# Substitutions in a minibinder against a Bacillus helix-turn-helix protein

The binder covers a largely helical surface of a helix-turn-helix type 11 domain-containing protein from Bacillus. This surface has a hydrophobic middle, arginines along its edges, and a nonpolar patch near the end of the chain. The binder is a 65-residue minibinder that lays two helices across it.

Target sequence: MNTKQMEAVVKLAVETALEHMEKDKLKKHKERRDRRLRNTKLLLRNYRNLVIHCQDIKLELSGIDDVLLMEELDGEDLALEAIKRSKQRTLAVVQFIQNMLDIYKLICERSNRPEDIRRYSVIKKMYIDEPRTTVENIAECHSVEKRTIFRDVEKACKDLSGLLFGVDSIQF

Starting binder sequence: MTEKEKERAERFKRVFPEYLEAAEEVMRLLKKIGKGEGDDKEFYEAHKRLMKITKELIKILKEKD

The predicted pose of the binder on its target:
Amino acid sequence: MNTKQMEAVVKLAVETALEHMEKDKLKKHKERRDRRLRNTKLLLRNYRNLVIHCQDIKLELSGIDDVLLMEELDGEDLALEAIKRSKQRTLAVVQFIQNMLDIYKLICERSNRPEDIRRYSVIKKMYIDEPRTTVENIAECHSVEKRTIFRDVEKACKDLSGLLFGVDSIQF
Amino acid sequence: MTEKEKERAERFKRVFPEYLEAAEEVMRLLKKIGKGEGDDKEFYEAHKRLMKITKELIKILKEKD
Repeated sequence: MNTKQMEAVVKLAVETALEHMEKDKLKKHKERRDRRLRNTKLLLRNYRNLVIHCQDIKLELSGIDDVLLMEELDGEDLALEAIKRSKQRTLAVVQFIQNMLDIYKLICERSNRPEDIRRYSVIKKMYIDEPRTTVENIAECHSVEKRTIFRDVEKACKDLSGLLFGVDSIQF
Repeated sequence: MTEKEKERAERFKRVFPEYLEAAEEVMRLLKKIGKGEGDDKEFYEAHKRLMKITKELIKILKEKD
């Protein structure tokens, strides 16, 4: 499939998504987008903690509390504590994050843009992979500056949140 | 674009908005549970629906021409 064909398909997918939200008041559409982005960032930052919790491994309370306090300052009371009160709920959320990442991986792989593949790799190394590694090491691995890594993370979070801009690059 | 590619694109176009809606519903229910207002049954059913749609999306994205 060439780039022109992919752009046409993605454009139709975007238009369909917007029509599905047809009762869209500009205010509601923006609010949904902002909420999706916040939720995506929250899930990614907590993924490793949620996995550990699923495995019934105790976490240091101070580390968990710091993350929860920061998230509460950004919005309403967080679902994170409610998630952690049930191993089944935690597992469902971990599965949700894993599936979201699988979809993103496949979208990036179908893109002809190397920066999309790098972006997925960066997100995975930053939030998912064990052992944890530094931004410095990730930048070195990809032969880019740290600024590029932070830019990749920002773009990936927008893509993962379901912001329609990332869909434009899908090649079918 | 081949007929297979067109069919795959049309399927993606139908399914992707449903995925977005299902994912947001799961997050909405998680927030309700966090406020003490939520129902686990509702959450797990929403999650199950999301998993089903996700499997369809992954199938579409993995298909080769």

All structures and binding effects described here are computational predictions, not measurements. Each step modifies the current lead, meaning the best design so far, and is compared with it.

Step 1. Binder Tyr19 to Phe is paired with Met51 to Leu. Tyr19, in the first helix, rests against target Ile103, and Met51, in the second, against target Asn99. The variant ranks far worse and is set aside. It has no reliably modelled binding position, so the effects of removing a hydroxyl and introducing a branched side chain cannot be separated.

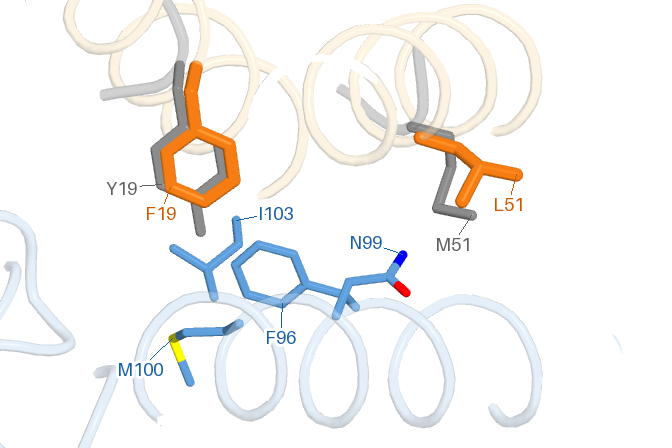
Tyr19 to Phe and Met51 to Leu near target Phe96, Asn99, Met100 and Ile103, with old side chains gray, new ones orange and target residues blue. In every panel, a dashed line is a polar contact in that particular model; the text counts only contacts that most of the models share.

Step 2. Leu20 to Ala shortens a first-helix side chain that lies against target Arg36. The predicted loss is large, and Leu20 stays. Alanine only grazes the arginine, which suggests that leucine's reach is needed to cover the nonpolar part of that long side chain.

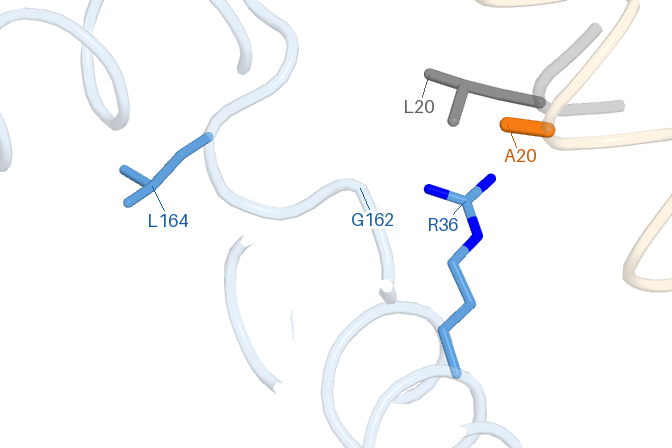
Leu20 to Ala, with target Arg36, Gly162 and Leu164.

Step 3. Asp40 to Ile replaces a second-helix residue that forms a salt bridge with target Arg89. This design ranks far worse and is dropped. No dependable arrangement of the complex emerges. Isoleucine cannot pair with a positive charge, so losing the bridge is a plausible cause.

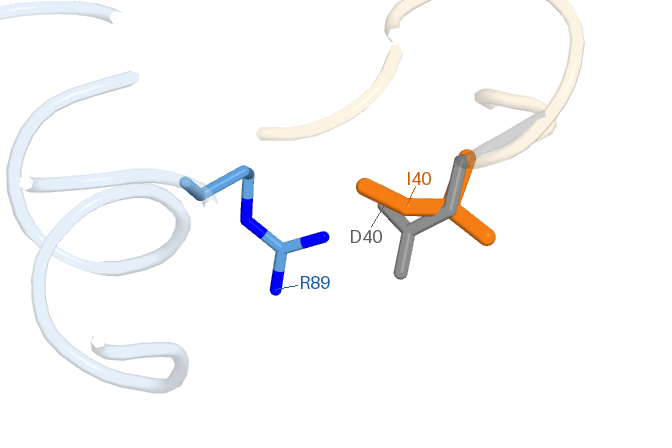
Asp40 to Ile, with target Arg89.

Step 4. Glu5 to Asp and Leu30 to Lys both alter the first helix. Glu5 touches target Phe172, while Leu30 meets target Ile83 and Val93. A large predicted loss leaves the starting design as the current lead. The binder's placement becomes uncertain. A charge among nonpolar neighbours could be costly, but the shorter side chain at position 5 may also contribute.

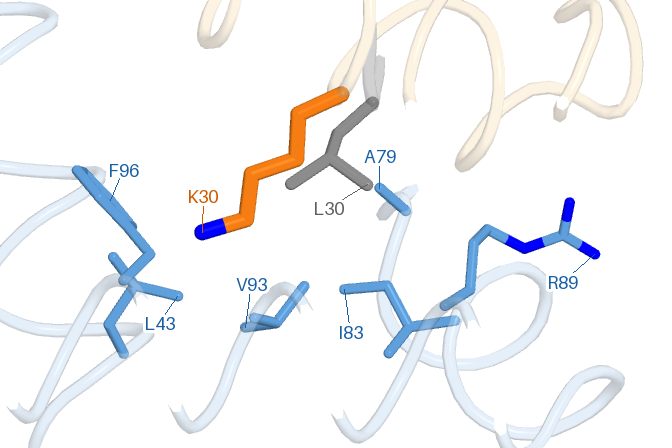
Leu30 to Lys, with target residues including Ile83, Val93 and Phe96.

Step 5. Tyr44 to Phe removes a hydroxyl from the second helix. The tyrosine lies against target Gln88 and Arg89 and hydrogen-bonds to the Arg89 backbone. The variant ranks better and becomes the current lead. Phe44 retains both packing contacts without the hydrogen bond. The ring appears to be the useful part, and the bond may not repay the cost of stripping water from the hydroxyl.

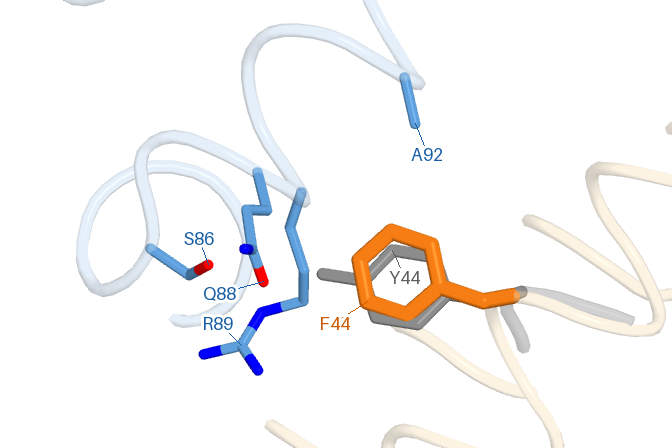
Tyr44 to Phe, with target Ser86, Gln88, Arg89 and Ala92.

Step 6. Arg8 to Leu accompanies Glu63 to Asp. Arg8 sits near the like charge of target Arg110, touches target Phe172 and hydrogen-bonds to its backbone. Glu63, in the binder's tail, makes a backbone hydrogen bond to Arg110. The pair brings a large predicted loss and is discarded. Asp63 keeps its bond, whereas Leu8 has no persistent partner. Losing the hold on Phe172 may outweigh any relief of repulsion, although neither substitution is tested alone.

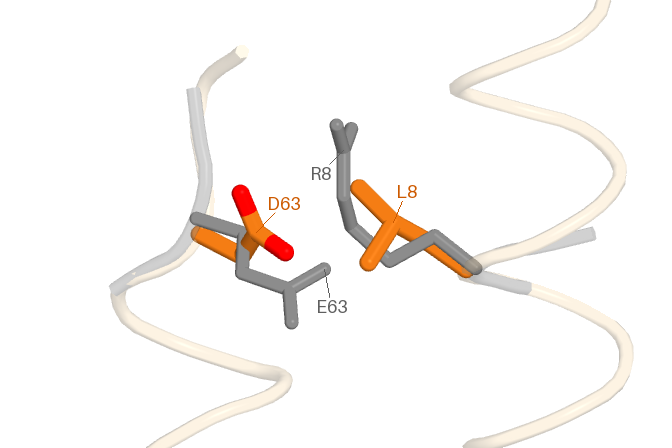
Arg8 to Leu and Glu63 to Asp, with no target residue close enough to be drawn.

Step 7. Phe16 to Leu and Thr54 to Ser reduce one side chain in each helix. Phe16 contacts target Phe165, and Thr54 contacts target Asn99. The result is a predicted gain, and both substitutions pass into the current lead. Each new residue keeps its partner, while binder Met51 gains target Phe96 and binder Ile58 gains target Ile103. Smaller side chains may let the helices settle more closely, but the credit belongs to the pair.

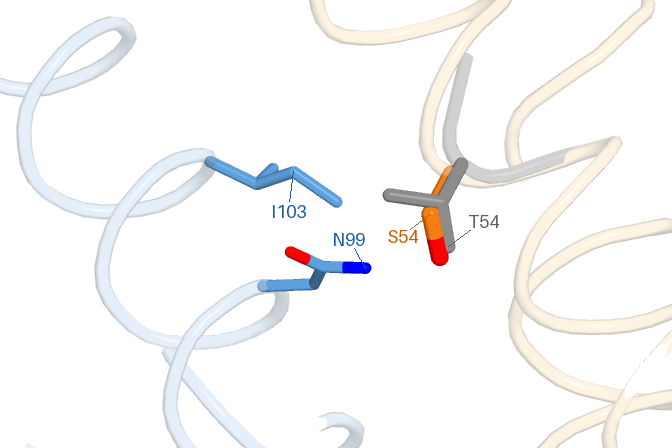
Thr54 to Ser, with target Asn99 and Ile103.

Step 8. Met27 to Asp changes a first-helix residue nestled against target Asn39, Leu43 and Phe96. The design ranks worse, so methionine remains. Asp27 makes no lasting contact, and other interactions disappear, including the hydrogen bond from binder Lys31 to Asn39. A short, charged side chain probably suits this mostly nonpolar site poorly.

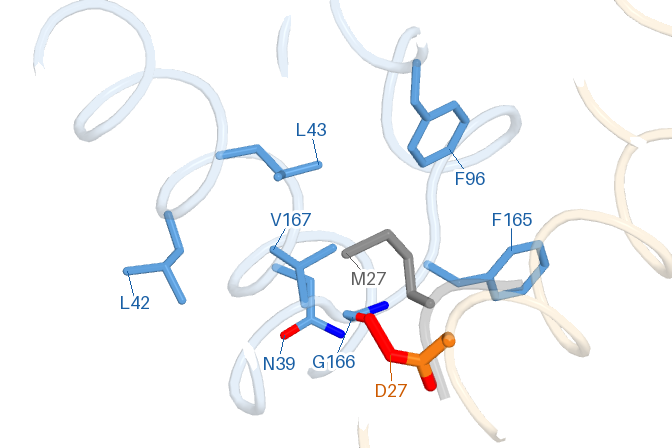
Met27 to Asp, with target residues including Asn39, Leu43 and Phe96.

Step 9. Leu61 to Trp is combined with Glu63 to Ile. Leu61, late in the second helix, contacts target Ile103, Leu106 and Ile107, and both old residues make backbone hydrogen bonds to target Arg110. The variant ranks far worse and is not kept. Trp61 touches Leu106 and Arg110 and bonds to the Leu106 backbone, but loses both isoleucines, while Ile63 only brushes Arg110. The binder shifts, and its Glu5 leaves target Phe172. Tryptophan may be too bulky here, though Ile63 could share responsibility.

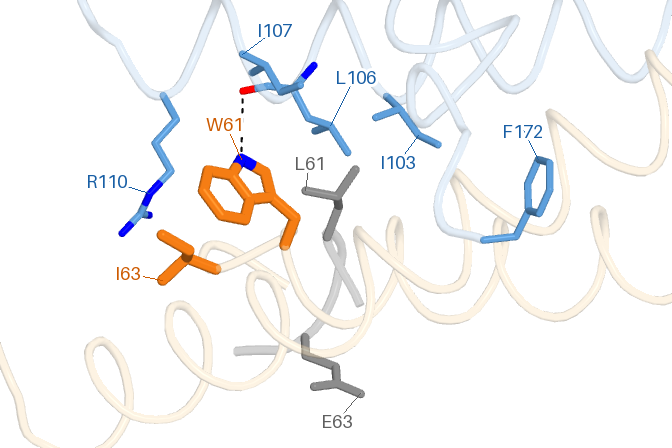
Leu61 to Trp and Glu63 to Ile, with target Ile103, Leu106, Ile107, Arg110 and Phe172.

Step 10. Met27 to Val and Leu61 to Lys alter the residues facing target Leu43 and Phe96 at one site and target Ile103, Leu106 and Ile107 at the other. The predicted loss is large, and the current lead stands. The complex cannot be modelled with confidence. Valine has less reach than methionine, and lysine brings a positive charge to a hydrophobic patch beside Arg110, so either could be responsible.

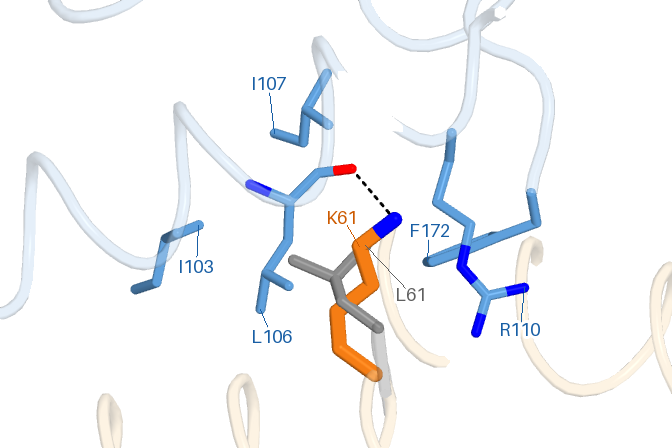
Leu61 to Lys, with target Ile103, Leu106, Ile107, Arg110 and Phe172.

Step 11. Glu21 to Asn comes with Ser54 to Tyr. Glu21 now only skims target Arg32, and Ser54 sits against target Asn99. The combination ranks far worse and is rejected. Asn21 has no stable contact. Tyr54 touches Asn99, Asp102 and Ile103 and hydrogen-bonds to Asp102, but binder Leu20, Val26 and Lys31 each lose a partner. The large ring may gain local contacts at the expense of the overall fit, and removing an acid near the arginines could also matter.

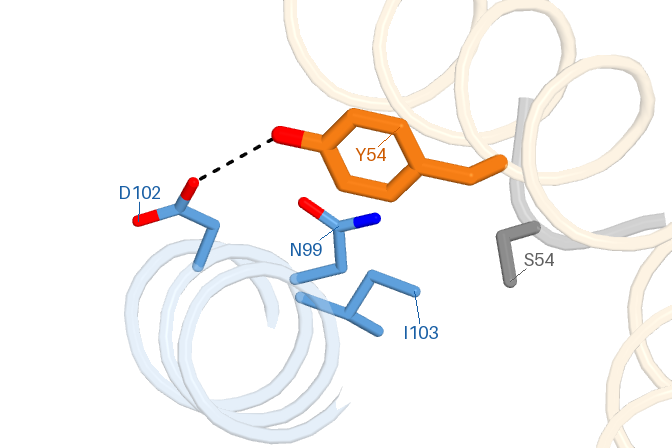
Ser54 to Tyr, with target Asn99, Asp102 and Ile103.

Step 12. Leu16 to Phe restores the original residue, alongside Met27 to Tyr. Leu16 touches target Phe165, and Met27 touches target Asn39, Leu43 and Phe96. A predicted loss follows, and neither is retained. Phe16 meets target Val167, while Tyr27 keeps Asn39 and reaches target Leu78 in place of Leu43 and Phe96. A rigid ring may fit methionine's site poorly, but the reversal of half of step 7 could also explain the result.

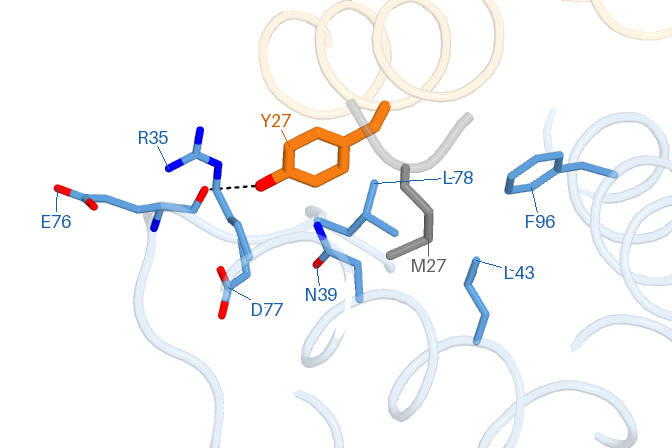
Met27 to Tyr, with target residues including Asn39, Leu43, Leu78 and Phe96.

Step 13. His47 to Tyr enlarges a second-helix ring that lies against target Ala92 and Gln95 and hydrogen-bonds to the latter. The ranking is essentially unchanged, and His47 stays. Tyr47 preserves the Ala92 contact and the bond to Gln95, with some reshuffling of contacts elsewhere. Either polar ring seems able to serve here.

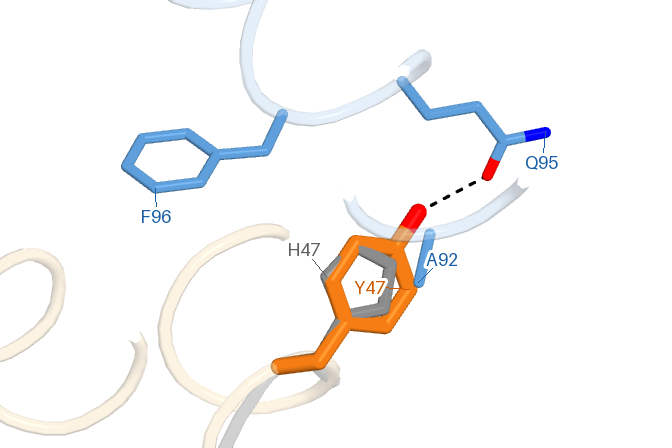
His47 to Tyr, with target Ala92, Gln95 and Phe96.

Step 14. Met27 to Asp returns with Asp40 to Glu, altering the contact with target Asn39, Leu43 and Phe96 and the salt bridge to target Arg89. The design ranks far worse and is abandoned. Asp27 hydrogen-bonds to Asn39 but lacks methionine's nonpolar contacts, while Glu40 maintains the bridge. The predicted loss exceeds that of step 8, suggesting an added cost from glutamate in this pairing, which the contacts do not explain.

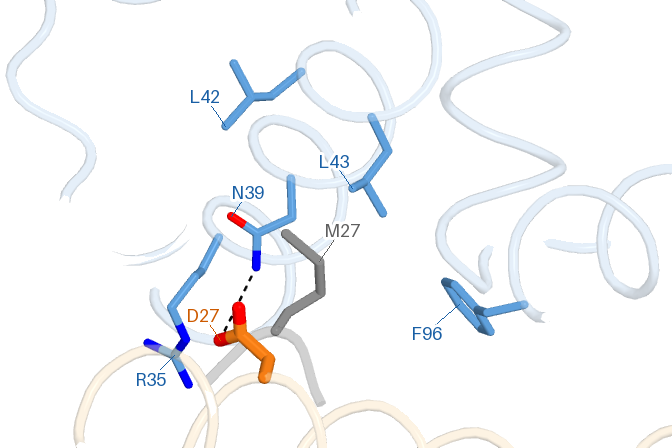
Met27 to Asp, with target Arg35, Asn39, Leu42, Leu43 and Phe96.

Step 15. Glu24 to Lys reverses the charge of a first-helix residue that forms salt bridges with target Arg32, Arg35 and Arg36. The outcome is a predicted loss, so Glu24 is kept. Lys24 finds no consistent partner, and the binder moves, losing contacts as far away as its Arg8 and Phe12. Repulsion from the arginine cluster probably replaces attraction.

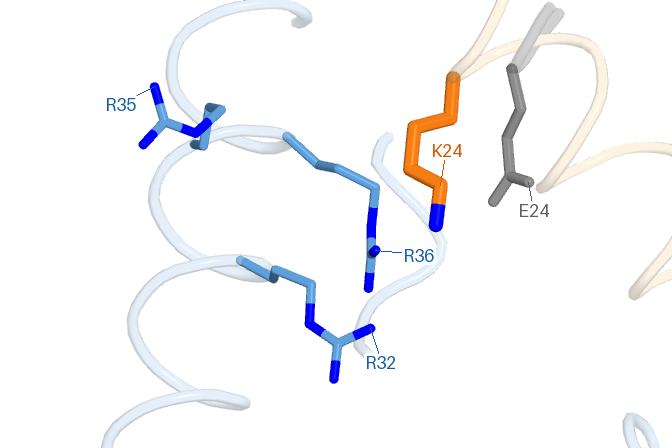
Glu24 to Lys, with target Arg32, Arg35 and Arg36.

Step 16. Phe12 to Leu changes a first-helix residue lodged among target Ile107, Val167, Ile170 and Phe172. The variant ranks worse and is not adopted. The binder is repositioned, with its Leu12 against target Val9 and its Glu5 and Arg8 no longer touching Phe172. The broad aromatic ring is probably needed to hold the original hydrophobic cluster together.

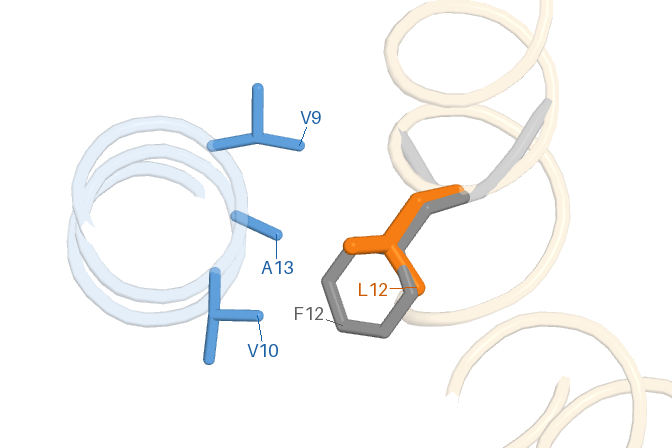
Phe12 to Leu, with target Val9, Val10 and Ala13.

The best design overall comes from step 7 and carries Phe16 to Leu, Tyr44 to Phe and Thr54 to Ser. It ranks far better than the starting design, and its interface is predicted with confidence.

Final binder sequence: MTEKEKERAERFKRVLPEYLEAAEEVMRLLKKIGKGEGDDKEFFEAHKRLMKISKELIKILKEKD

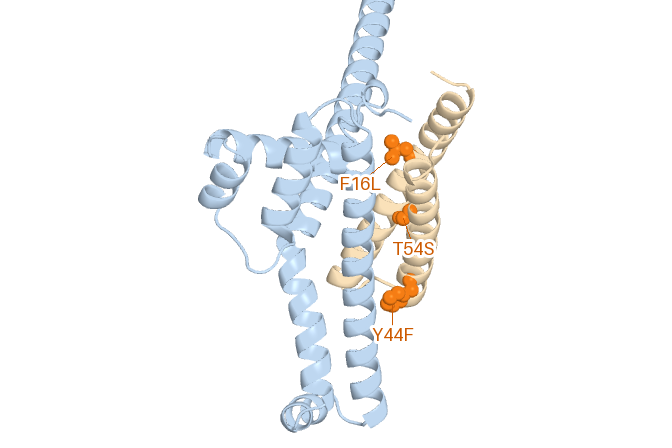
The final complex, with the target pale blue, the binder pale orange and side chains that differ from the start as orange spheres.

Against this target, the predictions favor a well-fitted hydrophobic core bordered by acidic residues. On the binder, that means aromatic Phe12 against the target's terminal patch, Leu20 along target Arg36, flexible Met27 against target Leu43 and Phe96, and Phe44 against target Gln88 and Arg89. Binder Glu24 and Asp40 supply negative charge to the target's arginines, and position 47 accepts histidine or tyrosine. Evidence from paired substitutions alone also supports leucine at 16 and 61, serine at 54 and arginine at 8. The predictions disfavor trimming Phe12 or Leu20, removing the acids at 24 and 40, and putting charge into nonpolar sites. Less certainly, they disfavor large rings at 27, 54 and 61, even where those rings add new contacts.